# A minibinder against a TusA family sulfurtransferase

The target is the sulfurtransferase TusA family protein from Thermosphaera aggregans.

Target sequence: MRYLRYVNLGVKMEVDLTKSASCSDNPVTRILNLLNEGIKEFIVIVRKDTVPFDFARLVAMKKGYEVEKLEEAEIIVKLRFKKK

Starting binder sequence: NKLKELLKSKDDDEILYYLARVLVGVLSKEYPGVSDEEVKEFMEKYKDQLNYIKDVLIQLQDEFSEEELIKIAYQQIEAMIEVNQ

This is the structural model for those sequences.
């Protein structure tokens, strides 16, 4: 138990949202929930068409977060949100 | 505040038509001189994308201004057009 707790001190939250495109499982909804819960740092994997970077920046600024691209492929991007 | 009033009404057809009208105007740079035929053609071509954008704007409407919501809609539709090309 102590070992597992010690290993988790640097916990990285990463969520794959590339398959979330329905009305009830919208990737923007998932990101908004994370921001509204106040998660201090999290990473999302998204499609560029459903979560454009300029949109992600605008939403992050409104919520007091910064966002950066960690990785970028043709239609997939990995974004890090970090609370200021 | 016409967009925000429409989003509150939850009349999906009216919301989609208004979104299409605004986006065609911005994309063509001829707003507001856009014809009804151009709007209808845009709606038919991008109906699924406009529905996704509508659902996004409904979630954001209480926290963002009408100008910000239109900017978000534009960023969304432009990205969707680019990926499909």
């Amino acid at each position: 138990m102590r070992y597992l707790r010690y290993v988790n001190l640097g916990v990285k939250m990463e969520v794959d949202l590339t398959k979330s495109a329905s009305c009830s499982d919208n990737p923007v909804t998932r990101i908004l929930n994370l921001l509204n819960e106040g998660i201090k740092e999290f990473i999302v994997i998204v499609r560029k068409d459903t979560v454009p970077f300029d949109f992600a920046r605008l939403v992050a600024m409104k919520k007091g977060y910064e966002v950066e691209k960690l990785e970028e492929a043709e239609i997939i991007v990995k974004l890090r949100f970090k609370k200021k | 505040n016409k967009l925000k009033e429409l989003l509150k009404s939850k009349d999906d057809d009216e919301i989609l038509y208004y979104l299409a009208r605004v986006l065609v105007g911005v994309l063509s740079k001829e707003y507001p001189g856009v014809s009804d035929e151009e709007v209808k053609e845009f709606m038919e071509k991008y109906k699924d994308q406009l529905n996704y954008i509508k659902d996004v704007l409904i979630q954001l409407q209480d926290e963002f201004s009408e100008e910000e919501l239109i900017k978000i809609a534009y960023q969304q539709i432009e990205a969707m057009i680019e990926v499909n090309q």

All structures and binding effects described here are computed predictions, and none has been measured.

## Helix 4 and the surface around target Pro52

The first variant combines Gln76Phe and Ile77Val in the binder's helix 4, and predicted binding is greatly improved. Gln76 donates a hydrogen bond to the backbone of target Thr50 and rests on Pro52. The phenylalanine gives up that bond but spreads across target Thr50, Pro52 and Phe55. Elsewhere, binder Tyr52 picks up target Pro27, and binder Val83 reaches target Lys48.

Position 77 has no lasting contact with the target before or after. An aromatic ring suits a surface of proline and phenylalanine, so Phe76 is the likelier contributor, though this variant cannot separate the two substitutions. Both are carried forward in the template, the design on which further variants are built.

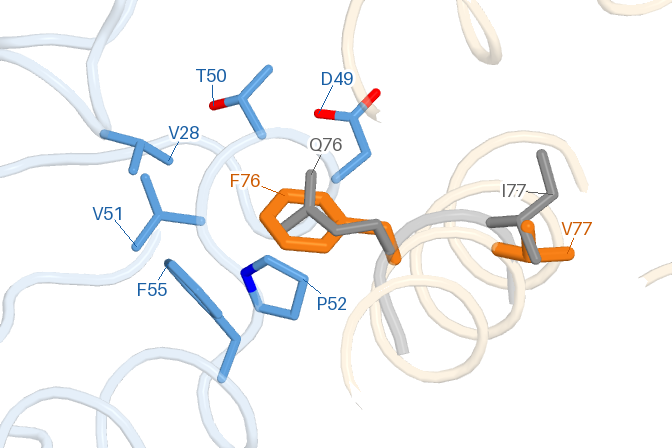
Gln76Phe and Ile77Val are shown with target Thr50, Pro52 and Phe55, with old side chains in gray, new ones in orange and target residues in blue. Here and below, any dashes link polar atoms that lie close in one sampled model; some don't hold up in repeat predictions, and the text doesn't count them.

## The helix 4 tip and the contact with target Thr29

Val83Met, near the binder's C terminus, is predicted to be harmless. Methionine lies against the same target residues as valine, namely Lys48, Asp49 and Ile75. Its extra length finds no new partner, and the template keeps valine.

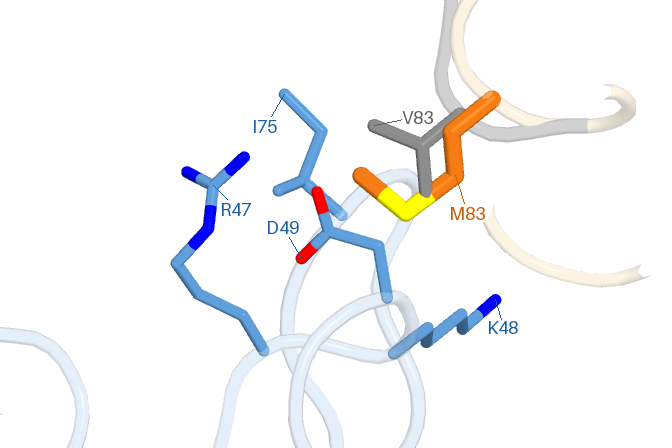
Val83Met is shown with target Arg47, Lys48, Asp49 and Ile75.

With Asp12Tyr and Gln59Glu together, predicted binding is essentially unchanged. Position 12, in helix 2, does not engage the target in either form. In helix 3, Glu59 preserves glutamine's hydrogen bond and packing with target Thr29 and also touches Leu32. The new charge forms no salt bridge, which may be why it offers little. Neither substitution is kept.

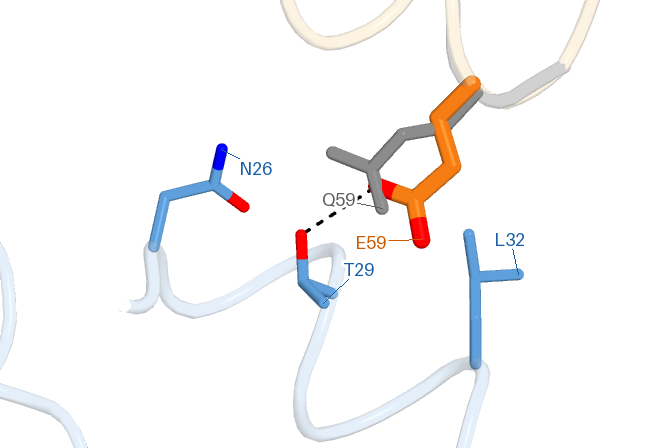
Gln59Glu appears beside target Asn26, Thr29 and Leu32.

The helix 4 pair Ala79Val and Val83Leu is predicted to be tolerated. Ala79 touches only target Pro52, whereas valine extends to Lys48 and Asp49 as well. A turn further along, Leu83 holds target Asp49 but lets go of Lys48 and Ile75, and binder Tyr52 slips off target Pro27. The gains and losses plausibly cancel, and the template stays as it is.

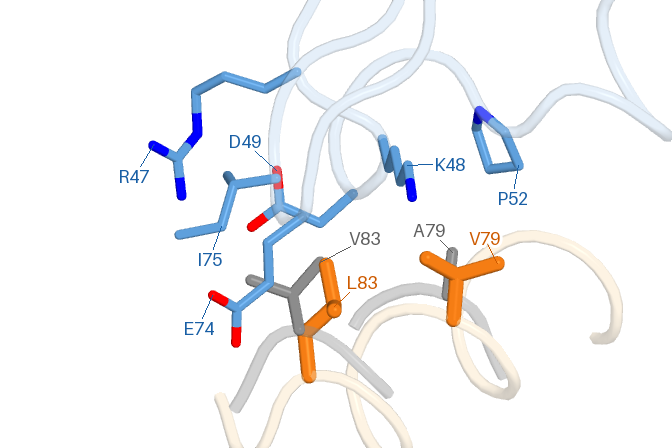
Ala79Val and Val83Leu are drawn with target Lys48, Asp49, Pro52 and Ile75.

## The middle of helix 4

Glu68Asp with Phe76Ile is predicted to be harmful. Binder Glu68 forms a salt bridge with target Lys62, which aspartate, equally charged but a methylene shorter, fails to maintain. Ile76 covers target Pro52 but leaves Thr50 and Phe55. Binder Tyr52 also loses a hydrogen bond to target Asn26, and binder Val83 parts from target Lys48. Shorter reach at either substituted site could be responsible, and both changes are dropped.

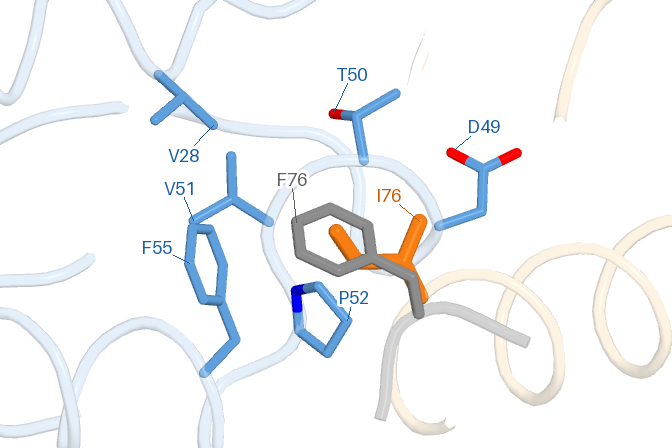
Phe76Ile is shown with target Thr50, Pro52 and Phe55.

Phe76Met on its own reduces predicted binding. Methionine still meets target Pro52 and Phe55 but misses Thr50, while binder Val83 comes away from target Lys48 and Ile75. Hydrophobicity alone therefore seems insufficient at position 76: a flat, rigid ring probably fits this surface better than a flexible chain. Phe76 stays.

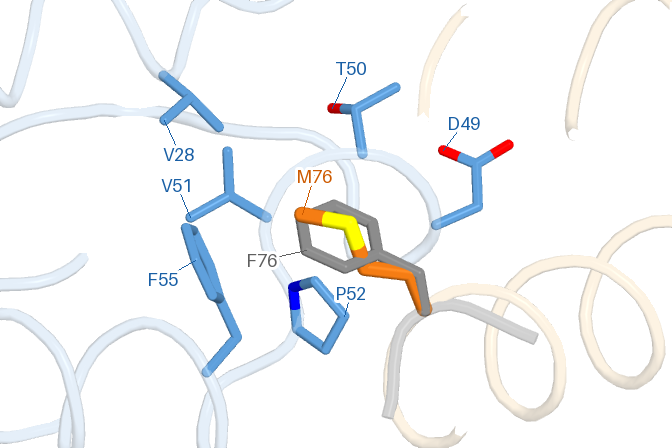
Phe76Met is drawn among target Val28, Thr50, Pro52 and Phe55.

## Helix 3 beside target Thr29

Gln59Met is predicted to be tolerated. It exchanges the hydrogen bond to target Thr29 for broader packing across Asn26, Thr29 and Leu32. Either that bond is worth little or the added packing makes up for it. With no clear gain, the template retains glutamine.

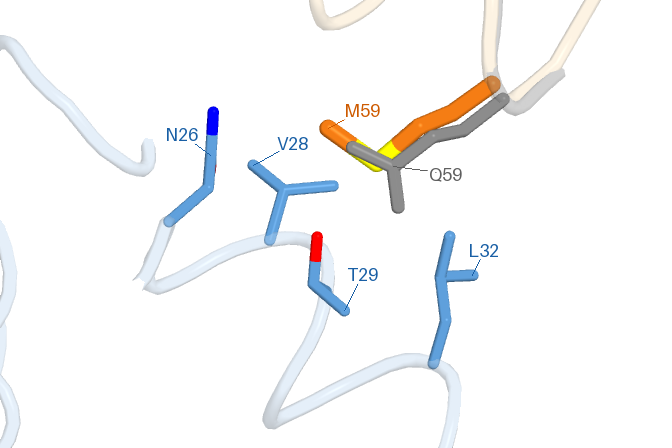
Gln59Met appears with target Asn26, Val28, Thr29 and Leu32.

## Helix 4 along target Arg47 to Phe55

Combining Phe76His with Ala79Arg leaves predicted binding about the same. Histidine covers target Thr50, Pro52 and Phe55 as phenylalanine does, and adds a hydrogen bond to the Thr50 backbone. Arg79 keeps alanine's contact with target Pro52 and stretches over Lys48 and Asp49, while binder Val83 loses target Lys48. The result fits a preference for a flat ring at position 76, although arginine could be masking a cost of histidine. The pair is not adopted.

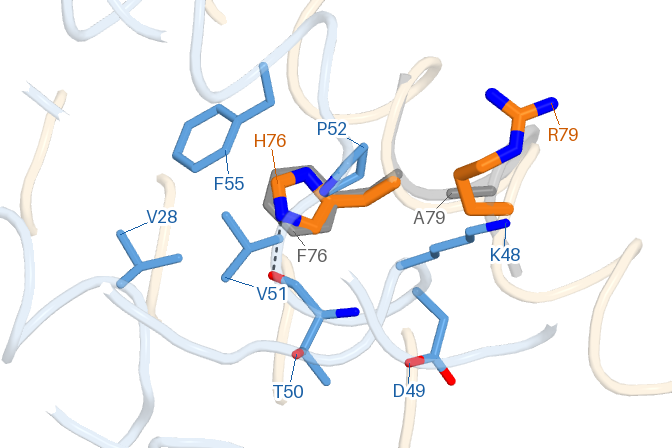
Phe76His and Ala79Arg are shown with target Lys48, Asp49, Thr50, Pro52 and Phe55.

Gln75Arg together with Val83Arg is predicted to be damaging. Arg75 keeps glutamine's packing against target Asp54 and adds a salt bridge to it, and Arg83 pairs with target Asp49. However, Arg83 also sits close to the positively charged target Arg47 and abandons valine's contacts with Lys48 and Ile75. Repulsion and lost packing may outweigh the new ion pairs, which often yield little when exposed to water. Neither arginine is kept.

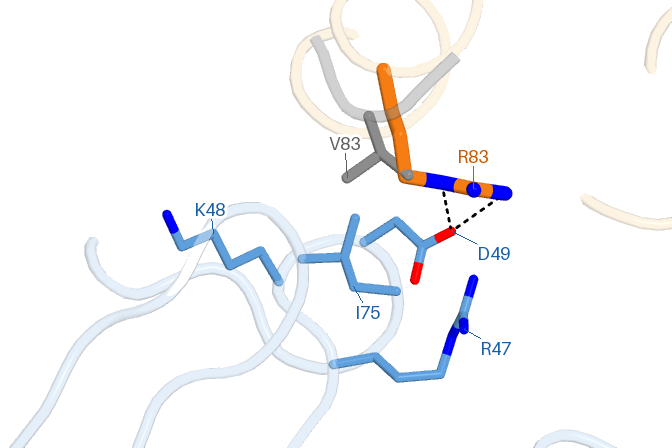
Val83Arg is drawn beside target Arg47, Lys48, Asp49 and Ile75.

## Helix 3 between target Asn26 and Thr50

Predicted binding is reduced by Tyr52Gln. The template's tyrosine lies against target Asn26, Pro27 and Thr50, with hydrogen bonds to Asn26 and the Thr50 backbone, so it links two separate stretches of the target chain. Glutamine sustains none of this, and binder Phe76 loses target Thr50 too. The site apparently needs the reach and broad face of the ring along with a polar tip, and tyrosine remains.

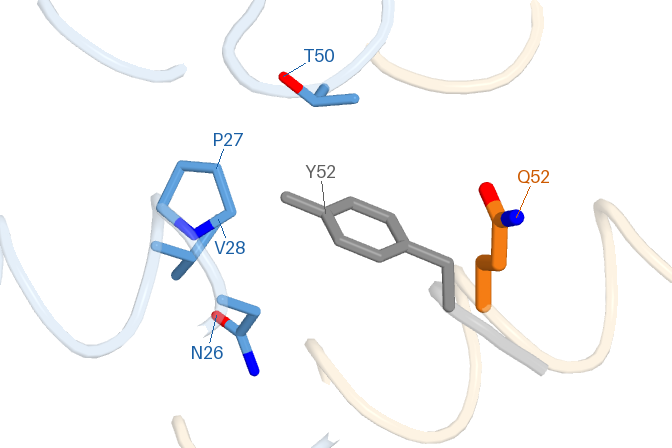
Tyr52Gln is shown with target Asn26, Pro27, Val28 and Thr50.

## The target helix from Asp54 to Lys63

Glu68Gln combined with Phe76Met is predicted to be very harmful. As before, Met76 touches target Pro52 and Phe55 without Thr50, and binder Val83 loses target Lys48. Gln68 has glutamate's length but no charge, and the salt bridge to target Lys62 disappears with nothing in its place. The penalty exceeds that of Phe76Met alone, which suggests that the charge at position 68 matters. The template is left as it is.

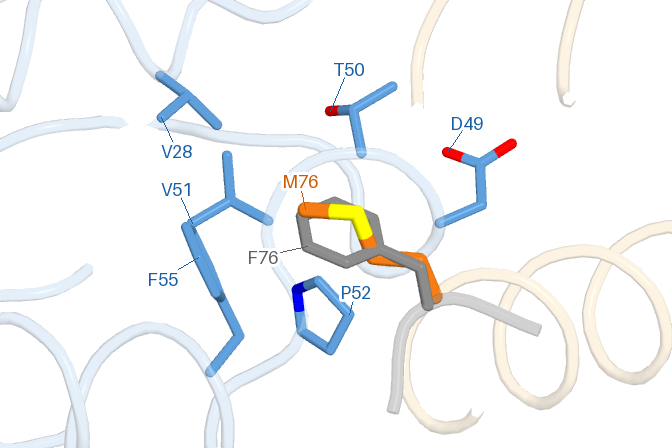
Phe76Met appears with target Thr50, Pro52 and Phe55.

Glu63Lys, at the end of helix 3, sharply reduces predicted binding. The binder's Glu63 pairs with the target's Lys63, whereas a lysine in its place finds no stable partner. The binder shifts on the target, and its Gln59, Leu60 and Phe64 lose their packing against target Thr29, Leu32 and Val59, respectively. Turning attraction into repulsion probably unseats this end of the interface. Glutamate is retained.

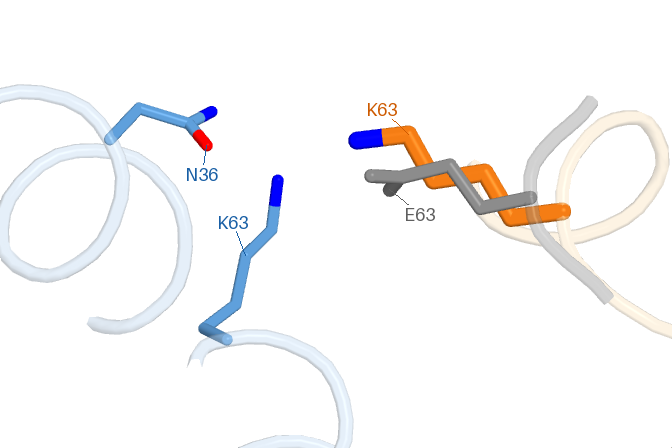
Binder Glu63Lys is drawn with target Asn36 and Lys63.

The adjacent substitutions Gln75Val and Phe76Val are predicted to be damaging. Val75 stays on target Asp54 and adds Phe55, while Val76 holds target Pro52 and Phe55 but not Thr50. Binder Lys71 gains target Leu58 as binder Phe64 loses it, and binder Tyr52 forfeits its hydrogen bond to target Asn26 and its contact with Pro27. Losing the ring at position 76 is a likely cause, though consecutive β-branched residues may also strain the helix. Both are set aside.

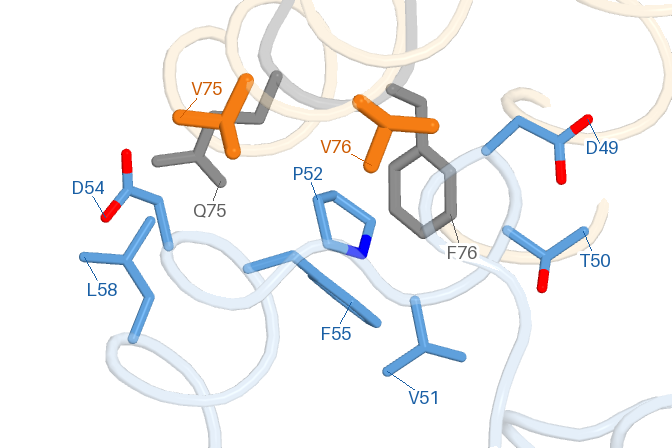
Gln75Val and Phe76Val are shown with target Thr50, Pro52, Asp54, Phe55 and Leu58.

## The helix 4 tip and helix 2

Val83Ala is predicted to be harmless. Alanine still touches target Asp49 but is too short for Lys48 and Ile75, so those contacts appear dispensable. That makes lost packing a less convincing explanation for the double arginine variant, and points toward charge repulsion or the change at position 75. The template keeps Val83.

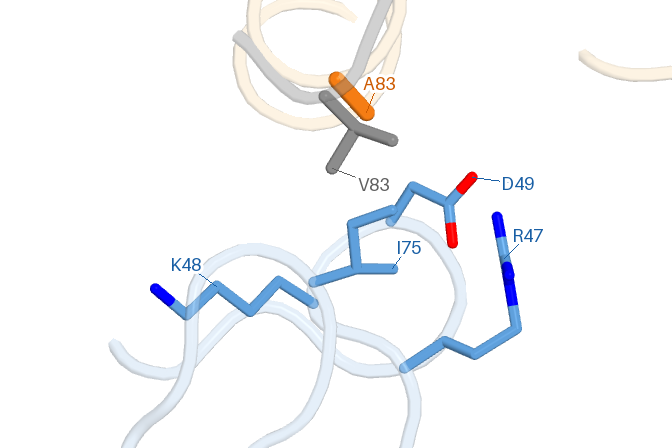
Val83Ala appears beside target Arg47, Lys48, Asp49 and Ile75.

Leu23Ala, in helix 2, is predicted to be advantageous. Neither side chain has a persistent contact with the target. Across the interface, binder Tyr52 loses its hydrogen bond to target Asn26, and binder Val56 and Phe64 separate from target Phe55 and Val59, respectively. These contacts do not explain the gain, though a smaller residue might let the binder's helices settle differently. This variant becomes the template.

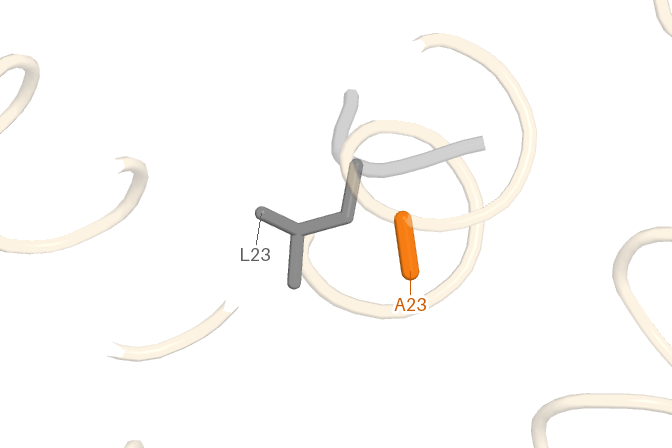
Leu23Ala is shown with the old binder laid onto the new pose and no target residue near enough to draw.

## The hydrophobic patch around target Phe55

On this template, Leu60Val in helix 3 leaves predicted binding unchanged. Leucine leans on target Phe55, while valine only grazes target Val28 and Leu32. Binder Phe64 regains target Val59, and binder Gln75 swaps its packing against target Phe55 for a hydrogen bond to that residue's backbone. These adjustments may absorb the loss of bulk. Leucine stays.

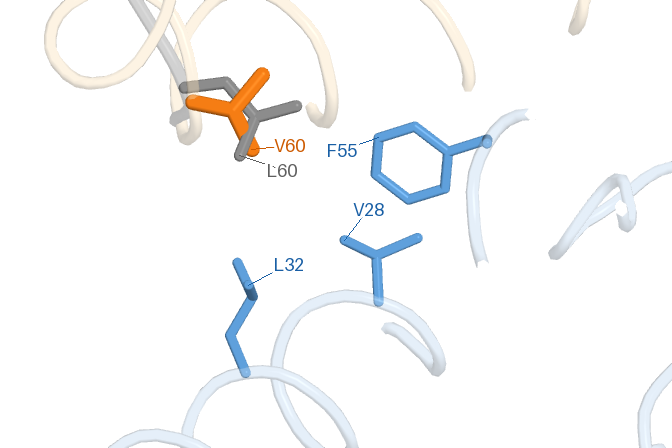
Leu60Val is drawn with target Val28, Leu32 and Phe55.

Ile72Met, in helix 4, is predicted to be tolerated. Isoleucine spans target Phe55 and Leu58, and methionine keeps only Phe55. Binder Phe76 loses the contact it makes with target Val28 in this template. In return, binder Val56 and Phe64 recover target Phe55 and Val59, and binder Gln75 bonds to the target's Phe55 backbone. It looks like an even exchange, and the substitution is not kept.

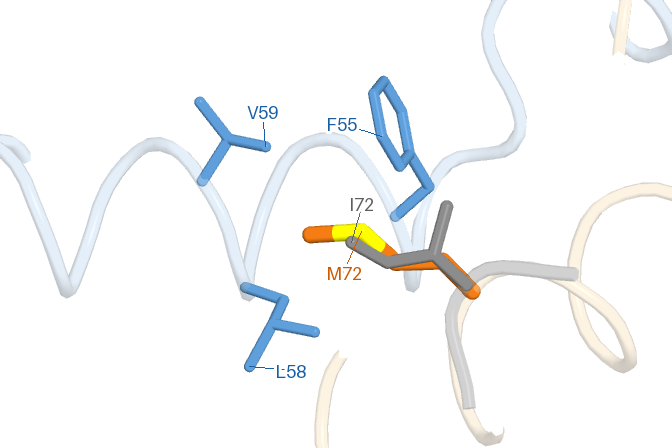
Ile72Met appears with target Phe55, Leu58 and Val59.

With Glu63Gln and Phe76Glu, predicted binding is greatly reduced. Binder Gln63 still reaches target Lys63, but through a hydrogen bond in place of the salt bridge. Glu76 touches only target Pro52, giving up Val28 and Phe55. Binder Val56 regains target Phe55, binder Phe64 trades target Leu58 for Val59, and binder Val83 loses target Ile75. Removing an ion pair and setting a carboxylate against a nonpolar surface could both be costly, and their shares cannot be separated. Neither is carried forward.

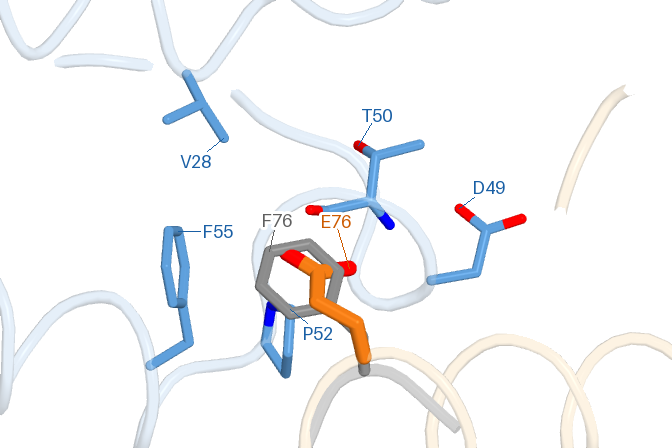
Phe76Glu is shown among target Val28, Asp49, Thr50, Pro52 and Phe55.

## The whole interface

The best design is the template carrying Leu23Ala, Gln76Phe and Ile77Val. Its predicted binding is greatly improved over the start, and its interface is modelled with confidence.

Final binder sequence: NKLKELLKSKDDDEILYYLARVAVGVLSKEYPGVSDEEVKEFMEKYKDQLNYIKDVLIQLQDEFSEEELIKIAYQFVEAMIEVNQ

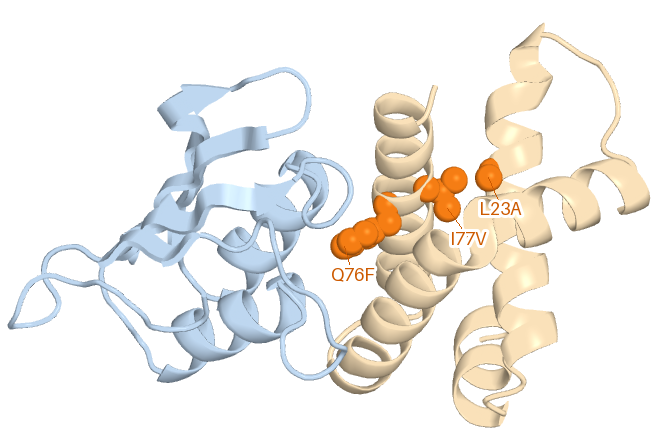
The final complex is shown with the target in pale blue, the binder in pale orange, and Leu23Ala, Gln76Phe and Ile77Val as orange spheres.

The predictions favor a binder with two aromatic anchors. Tyr52 connects target Asn26 and Pro27 with the Thr50 backbone, and Phe76 lies on target Val28, Pro52 and Phe55. Histidine at position 76 is tolerated alongside Arg79, but every variant that exchanges the ring for an aliphatic or acidic side chain has reduced predicted binding. The predictions also favor glutamates at binder positions 63 and 68, facing target Lys63 and Lys62, although the evidence for position 68 comes only from paired substitutions.

The surrounding binder positions are more forgiving. Position 59 accepts glutamine, glutamate or methionine, and positions 60, 72, 79 and 83 accept the nonpolar alternatives tried. Away from the interface, alanine is favored over leucine at position 23. On these predictions, the things to avoid are removing either ring, shortening or neutralizing the two glutamates, and placing positive charge opposite target Lys63 or, less certainly, near target Arg47.